The target is a bacterial TfoX N-terminal domain-containing protein.

Target sequence: MAYDEEAAGRVRRCLSAIEGVTEIRMMGGLVFCVNGHMCCGVTGPALMVRVGPDRHAGALAEPSVRPLDIGGGRRPRAFVCVDPAGYADDAALAAWVGRGLAFVGSLAPKKTRQPKKRKPGTGG

Starting minibinder sequence: SNFFSPSAWLARFIRIVRNYKKTGKPDLPPNEDVAGMSEDEKKELVEQMVGIAEDLLADVDDEQ

This is the structural model for those sequences.
Amino acid sequence: MAYDEEAAGRVRRCLSAIEGVTEIRMMGGLVFCVNGHMCCGVTGPALMVRVGPDRHAGALAEPSVRPLDIGGGRRPRAFVCVDPAGYADDAALAAWVGRGLAFVGSLAPKKTRQPKKRKPGTGG
Amino acid sequence: SNFFSPSAWLARFIRIVRNYKKTGKPDLPPNEDVAGMSEDEKKELVEQMVGIAEDLLADVDDEQ
Repeated sequence: MAYDEEAAGRVRRCLSAIEGVTEIRMMGGLVFCVNGHMCCGVTGPALMVRVGPDRHAGALAEPSVRPLDIGGGRRPRAFVCVDPAGYADDAALAAWVGRGLAFVGSLAPKKTRQPKKRKPGTGG
Repeated sequence: SNFFSPSAWLARFIRIVRNYKKTGKPDLPPNEDVAGMSEDEKKELVEQMVGIAEDLLADVDDEQ
């Protein structure tokens, strides 16, 4: 099964003015990274959002929001899962994506660890 | 099966990354998005997944 492509398209539009966005597709999910950091993602009908550990409890108190559990009682404390009713409106979706952007924007850019130097090569 | 839950998806994601770190093999399950990738593209994808897994595990409640 795949991710909801219409939902993914809506997320992509919310990120259209943001630099440094990459999309990673695998196993039927789609992850949006910003400057190398996972920001949000779509799997099936659900939206995953990196709200950060400080805002995690507050986000979970909202309707249509669930915690993640990756097995063995391991719970990513920075992420929440939003069901379709929670992002049905474009404004609601943009707000969720914006919360992921705000958290990721507070982090130092993350690329390949420590870029040594640009490749020589005047591509051009 | 199955219905994709985000939790189940993440657990499988982490398992693929762990296996890659142990074996060097990007054992990605086939789907429409992966079927057209070259081996170089698959390796690049799994390297990106390693970075994502580090993000996920940095803030996980892993102590029971």

All structures and outcomes described here are computed predictions, not laboratory measurements.

For the Q48L/E54F/D59I/D61Y variant, we expect much weaker binding than for the starting design, which serves as the template (the best design so far). In the template, binder Q48 rests against target I24, while binder D59 and D61 engage the target loop around R77. The variant cannot be placed reliably on the target. Losing three acidic side chains near basic target residues may contribute, but no single change can be blamed.

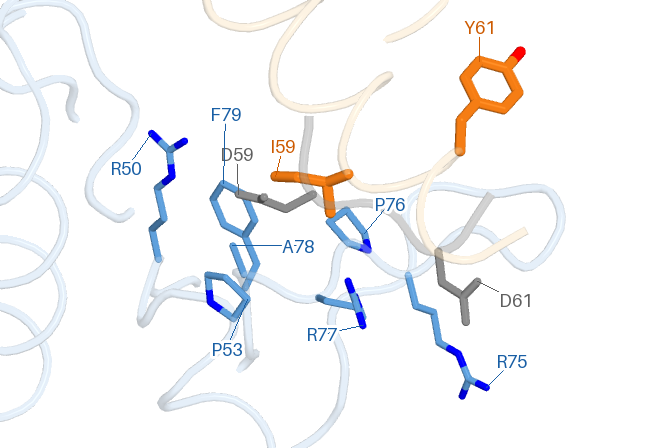
D59I and D61Y near target R50, P53 and R75 to F79, with old side chains gray, new ones orange and target residues blue. In every panel, a dashed line is a polar contact in that particular model; the text counts only contacts that most of the models share.

In the prediction, I14K/D33T/L45V/D62S makes the binder less sticky toward the target than the template. Before the changes, binder D33 lies against target R25 and binder L45 against target M26, while binder I14 only grazes the target and D62 has no stable contact. The variant has no dependable bound position, so its contacts cannot explain the loss.

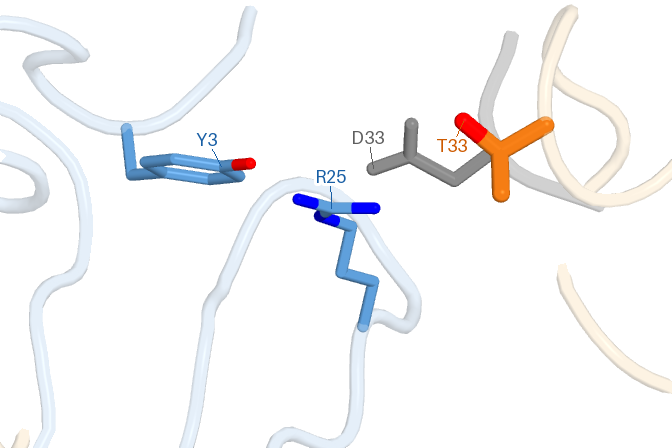
D33T beside target Y3 and R25, with the variant overlaid on the template's pose.

If F4L/D61E were made, predicted binding would be essentially unchanged. Binder position 4 gives up target M1 and position 61 gives up target R77, while binder F3 picks up target G44. Neither lost contact appears essential in this template, which is retained.

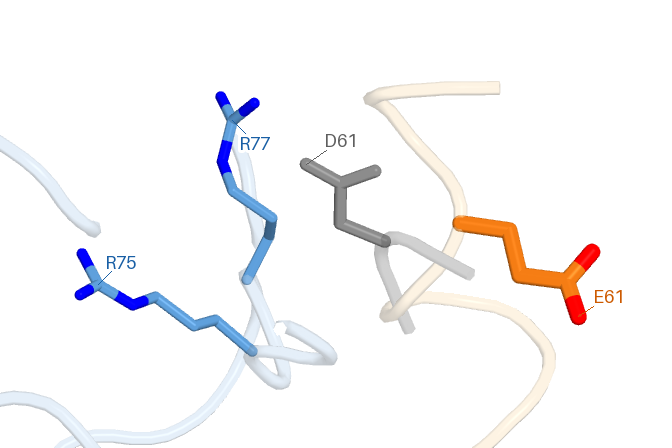
D61E with target R75 and R77.

The L10M/G51L variant is expected to bind on par with the template. Binder M10 keeps the leucine's contacts with target M48, L68 and I70 and also reaches F79, suggesting that this nonpolar patch accepts either side chain. Binder position 51 hydrogen-bonds to target K110 through its backbone, which leucine does just as glycine does.

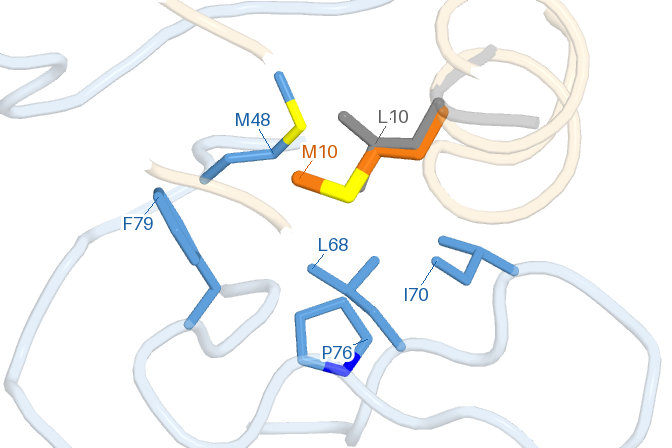
L10M among target M48, L68, I70, P76 and F79.

As modelled, W9V/I16V/Q48I/I52V leaves the binder about as sticky as the template. Binder W9, in the first helix, hydrogen-bonds to the backbone of target M26 and M27 and also covers G29, V31, T43 and M48; valine reaches only M27 and T43. In the second helix, binder V52 retains only target V31, while binder I48 adds target P115. Binder V16 stays on target M27. The thinner packing does not explain the level outcome.

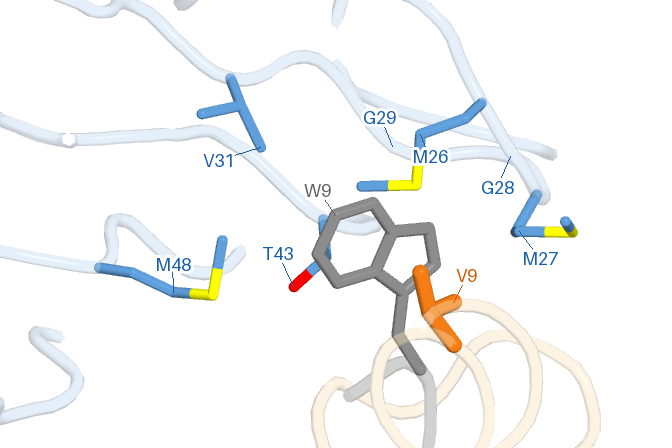
W9V with target M26 to G29, V31, T43 and M48.

With W9I alone, binding would probably be little affected, according to the prediction. Binder I9 lies against only target G28 and cannot make the tryptophan's hydrogen bonds. The large ring therefore seems to bring little net benefit here, despite its extensive contacts.

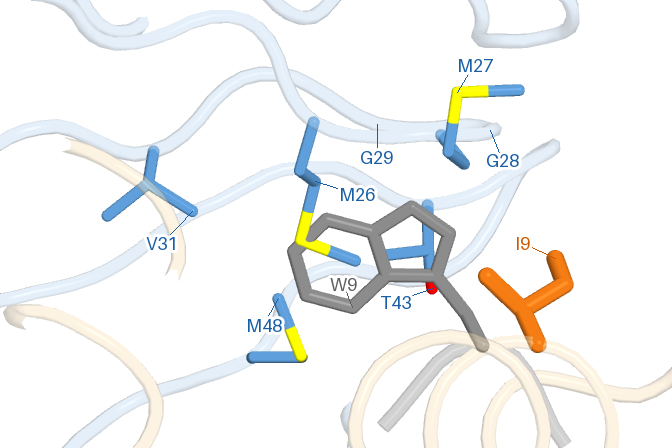
W9I with target M26 to G29, V31, T43 and M48.

For the W9M variant, we expect binding similar to the template's. Binder M9 touches target A2 and G28 instead of covering the tryptophan's site, and binder S7 loses its hydrogen bond to the backbone of target D69. The starting design appears to tolerate several nonpolar side chains at position 9, and it remains the template.

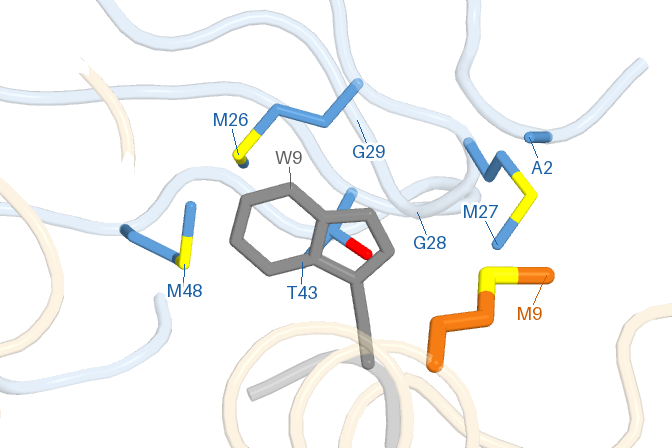
W9M with target A2, M26 to G29, T43 and M48.

In the model, F4N/S7A/F13M/N31D renders the binder stickier toward the target. Binder N4 leaves target M1 for a light touch on T43 and G44, and binder A7 lacks the serine's hydrogen bond to target D69. Binder M13 keeps the phenylalanine's contacts with target M26 and M27, binder D31 stays peripheral, and binder I52 gains target M26. A flexible methionine may let the helices settle better around that residue, but the changes are not tested separately. This variant becomes the template.

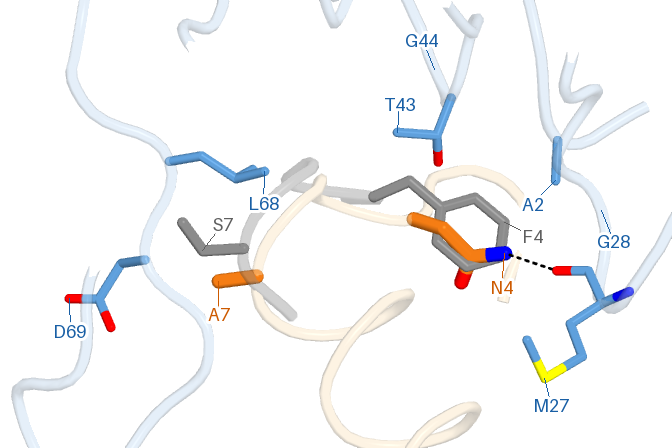
F4N and S7A with target A2, M27, G28, T43, G44, L68 and D69.

If E44K/D61E were introduced, computed binding would stay about the same. Binder E44 only brushes target R113, and lysine finds no lasting partner. Binder D61 forms a salt bridge with target R77 in this template; glutamate keeps the contact but loses the bridge. Such charge pairs often contribute little when exposed to water, which may apply here.

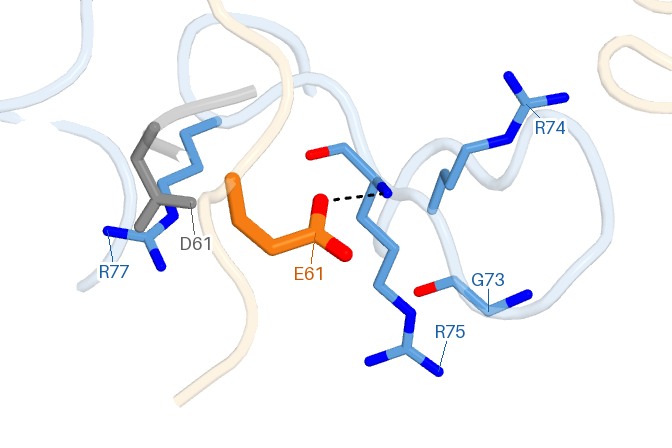
D61E with target G73, R74, R75 and R77.

For W9M on the current template, we expect stronger binding. Binder M9 now lies against target M26, M27, G29, T43 and M48, covering most of the tryptophan's site without its hydrogen bond, and binder P6 regains target M48. The same change is neutral in the starting design, so the benefit apparently depends on the changes adopted since, which may let the flexible side chain fit this methionine-rich surface. W9M is carried forward.

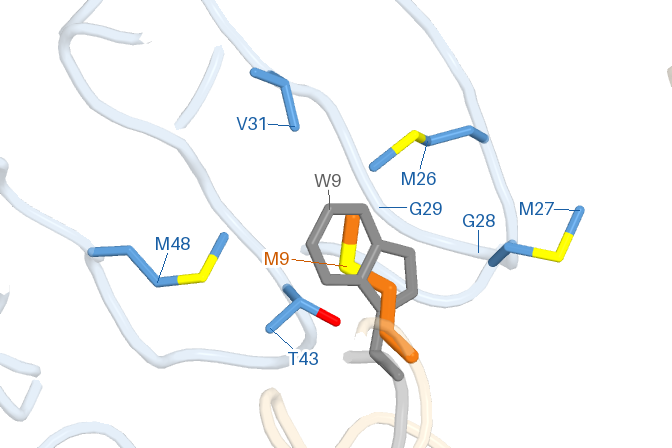
W9M with target M26 to G29, V31, T43 and M48.

S5Q/D55Q is predicted to loosen the binder's hold relative to the template. Binder D55 forms salt bridges with target R50 and K110 and a hydrogen bond to the backbone of target M38. Glutamine hydrogen-bonds to target G36, M38 and R50 but, being neutral, forms no salt bridge. Binder position 5 has little target contact before or after, so the missing charge is the likelier cause, although it is not isolated.

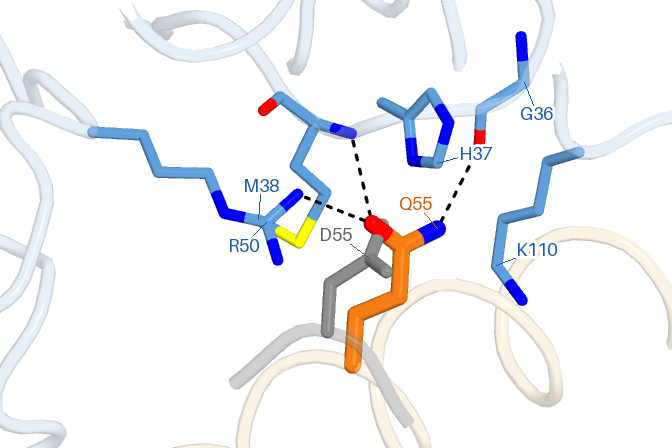
D55Q with target G36, H37, M38, R50 and K110.

If D59E were made, modelled binding would hardly move. Binder D59 only skims the target, whereas the longer glutamate reaches target P53 and forms a salt bridge and a backbone hydrogen bond with target R77. These added contacts bring no evident advantage, and the template stands.

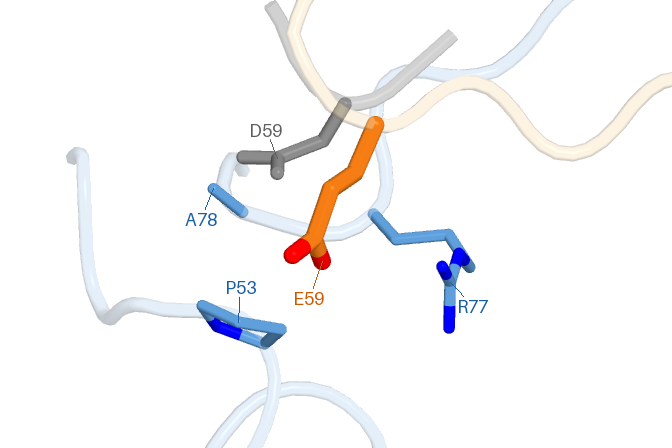
D59E with target P53, R77 and A78.

The D55F variant is expected to bind far more weakly than the template. Binder F55 lies against target H37, M38 and R50 but loses the salt bridges to target R50 and K110 and the hydrogen bond to M38. This single change suggests that nonpolar packing cannot replace a carboxylate beside these positive side chains.

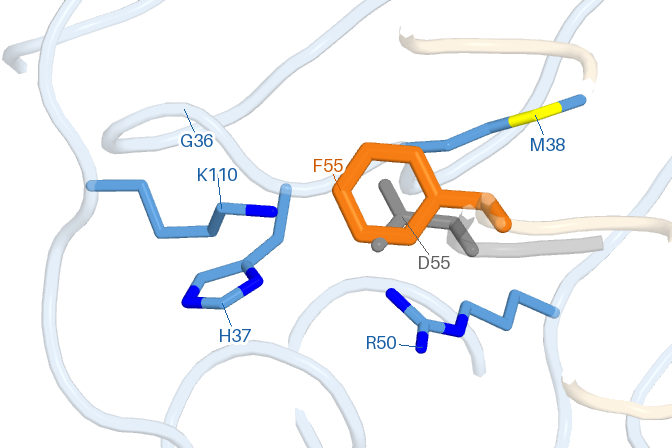
D55F with target G36, H37, M38, R50 and K110.

As computed, A11S/D62E makes the binder stickier than the template. Binder S11 grazes target I70 and G71, where alanine grazes only I70, and binder position 62 has no stable target contact with either side chain. A hydroxyl may suit the nearby loop backbone, but the contacts neither explain the gain nor assign it to one change. Both changes enter the template.

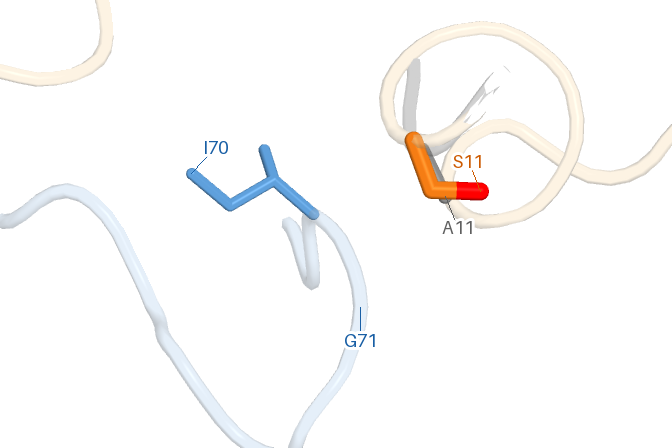
A11S beside target I70 and G71.

If M9W/S11A were made, predicted binding would be compromised. Binder W9 recovers its hydrogen bonds to the backbone of target M26 and M27 and its contact with V31, while binder A11 no longer brushes target G71. Elsewhere, binder N4 loses a hydrogen bond to target T43 and binder P6 leaves target L68. Either reversal could be responsible on this evidence.

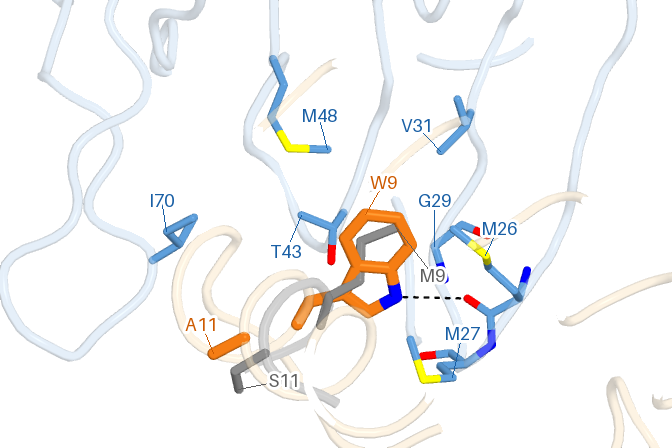
M9W and S11A with target M26, M27, G29, V31, T43, M48 and I70.

For R12W/Q48L/D55V/Q64N, we expect much weaker binding than the template's. Binder W12 adds target M26, binder L48 trades target P115 for T22 and G36, and binder position 64 stays out of contact. Binder V55 touches target M38, R50 and F79 but forms none of the aspartate's polar bonds. That loss fits the other results at position 55, though the accompanying changes may also contribute.

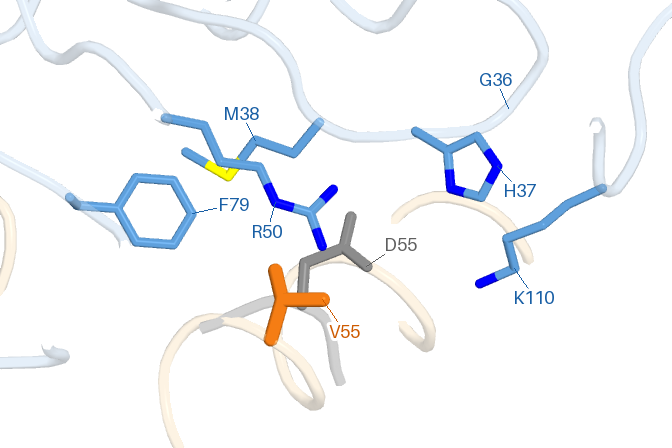
D55V with target G36, H37, M38, R50, F79 and K110.

In the prediction, M9W alone leaves the binder less sticky than the template, so this reversal is enough to cause a loss. Binder W9 again adds target V31 and hydrogen bonds to target M26 and M27, and binder P6 again leaves target L68. The rigid ring may seat the first helix less favorably in this template, a cost not apparent in the starting design.

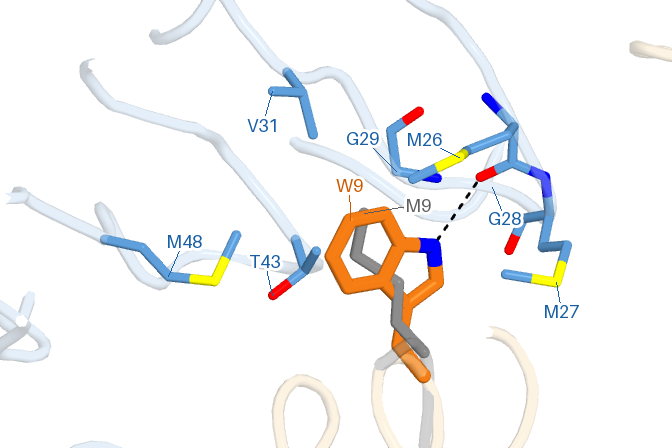
M9W with target M26 to G29, V31, T43 and M48.

With P29I/D33W/E47Y/E54H, modelled binding would be severely compromised. Binder W33 reaches target M26 and M27, but binder positions 29 and 16 lose their contacts with M27. Binder H54 lacks the glutamate's salt bridge to target R113, and binder Y47 has no stable partner. Disturbed packing and reduced negative charge are both plausible causes.

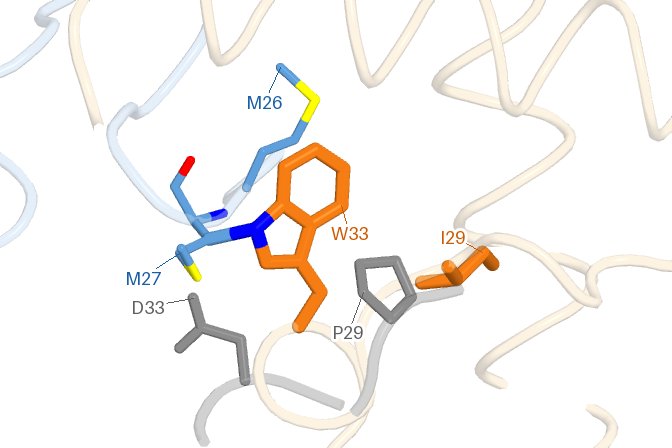
D33W and P29I beside target M26 and M27, with the template overlaid on the variant's pose.

The E47Y variant is expected to bind more weakly than the template. Binder E47 only just reaches target R113, whereas tyrosine lies against both R113 and P115, so the direct contacts do not account for the decline. The glutamate may supply longer-range attraction to this lysine- and arginine-rich stretch of the target.

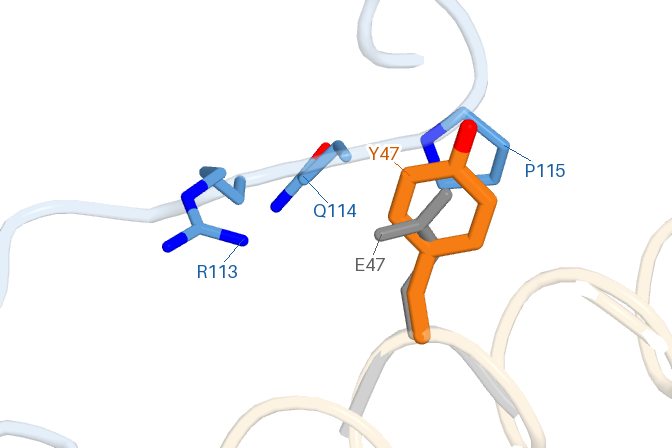
E47Y with target R113, Q114 and P115.

The best design overall is the template established by A11S/D62E. It carries F4N/S7A/W9M/A11S/F13M/N31D/D62E, is predicted to bind far better than the starting design, and has a confidently modelled interface.

Final sequence: SNFNSPAAMLSRMIRIVRNYKKTGKPDLPPDEDVAGMSEDEKKELVEQMVGIAEDLLADVDEEQ

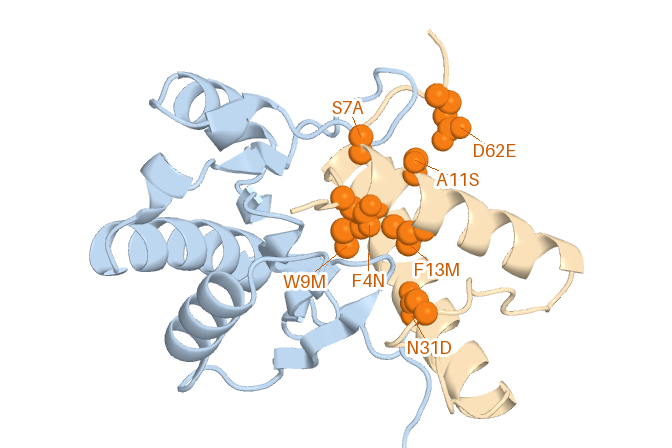
The final complex, with the target pale blue, the binder pale orange and side chains that differ from the start as orange spheres.

The predictions favor a binder that covers the target's nonpolar surface with both helices and meets its basic residues with negative charge. On the first helix, binder P6, M9, L10 and M13 together cover target M26, M27, T43, M48, L68 and I70. Position 9 does better with methionine than tryptophan once F4N/S7A/F13M/N31D is present, and position 10 appears to accept leucine or methionine. Binder S11 and E62 are supported only as a pair. On the second helix, nonpolar binder M49, I52 and L56 extend the packing across target I24, M26, V31, M38 and F79.

The clearest preference is for aspartate at binder position 55, paired with target R50 and K110. Glutamate is also favored over tyrosine at binder position 47, while positions 59 and 61 tolerate either acidic residue. The predictions argue against replacing the second helix's acidic residues with aromatic or other uncharged side chains, and against choosing a bulkier residue simply because it makes more contacts.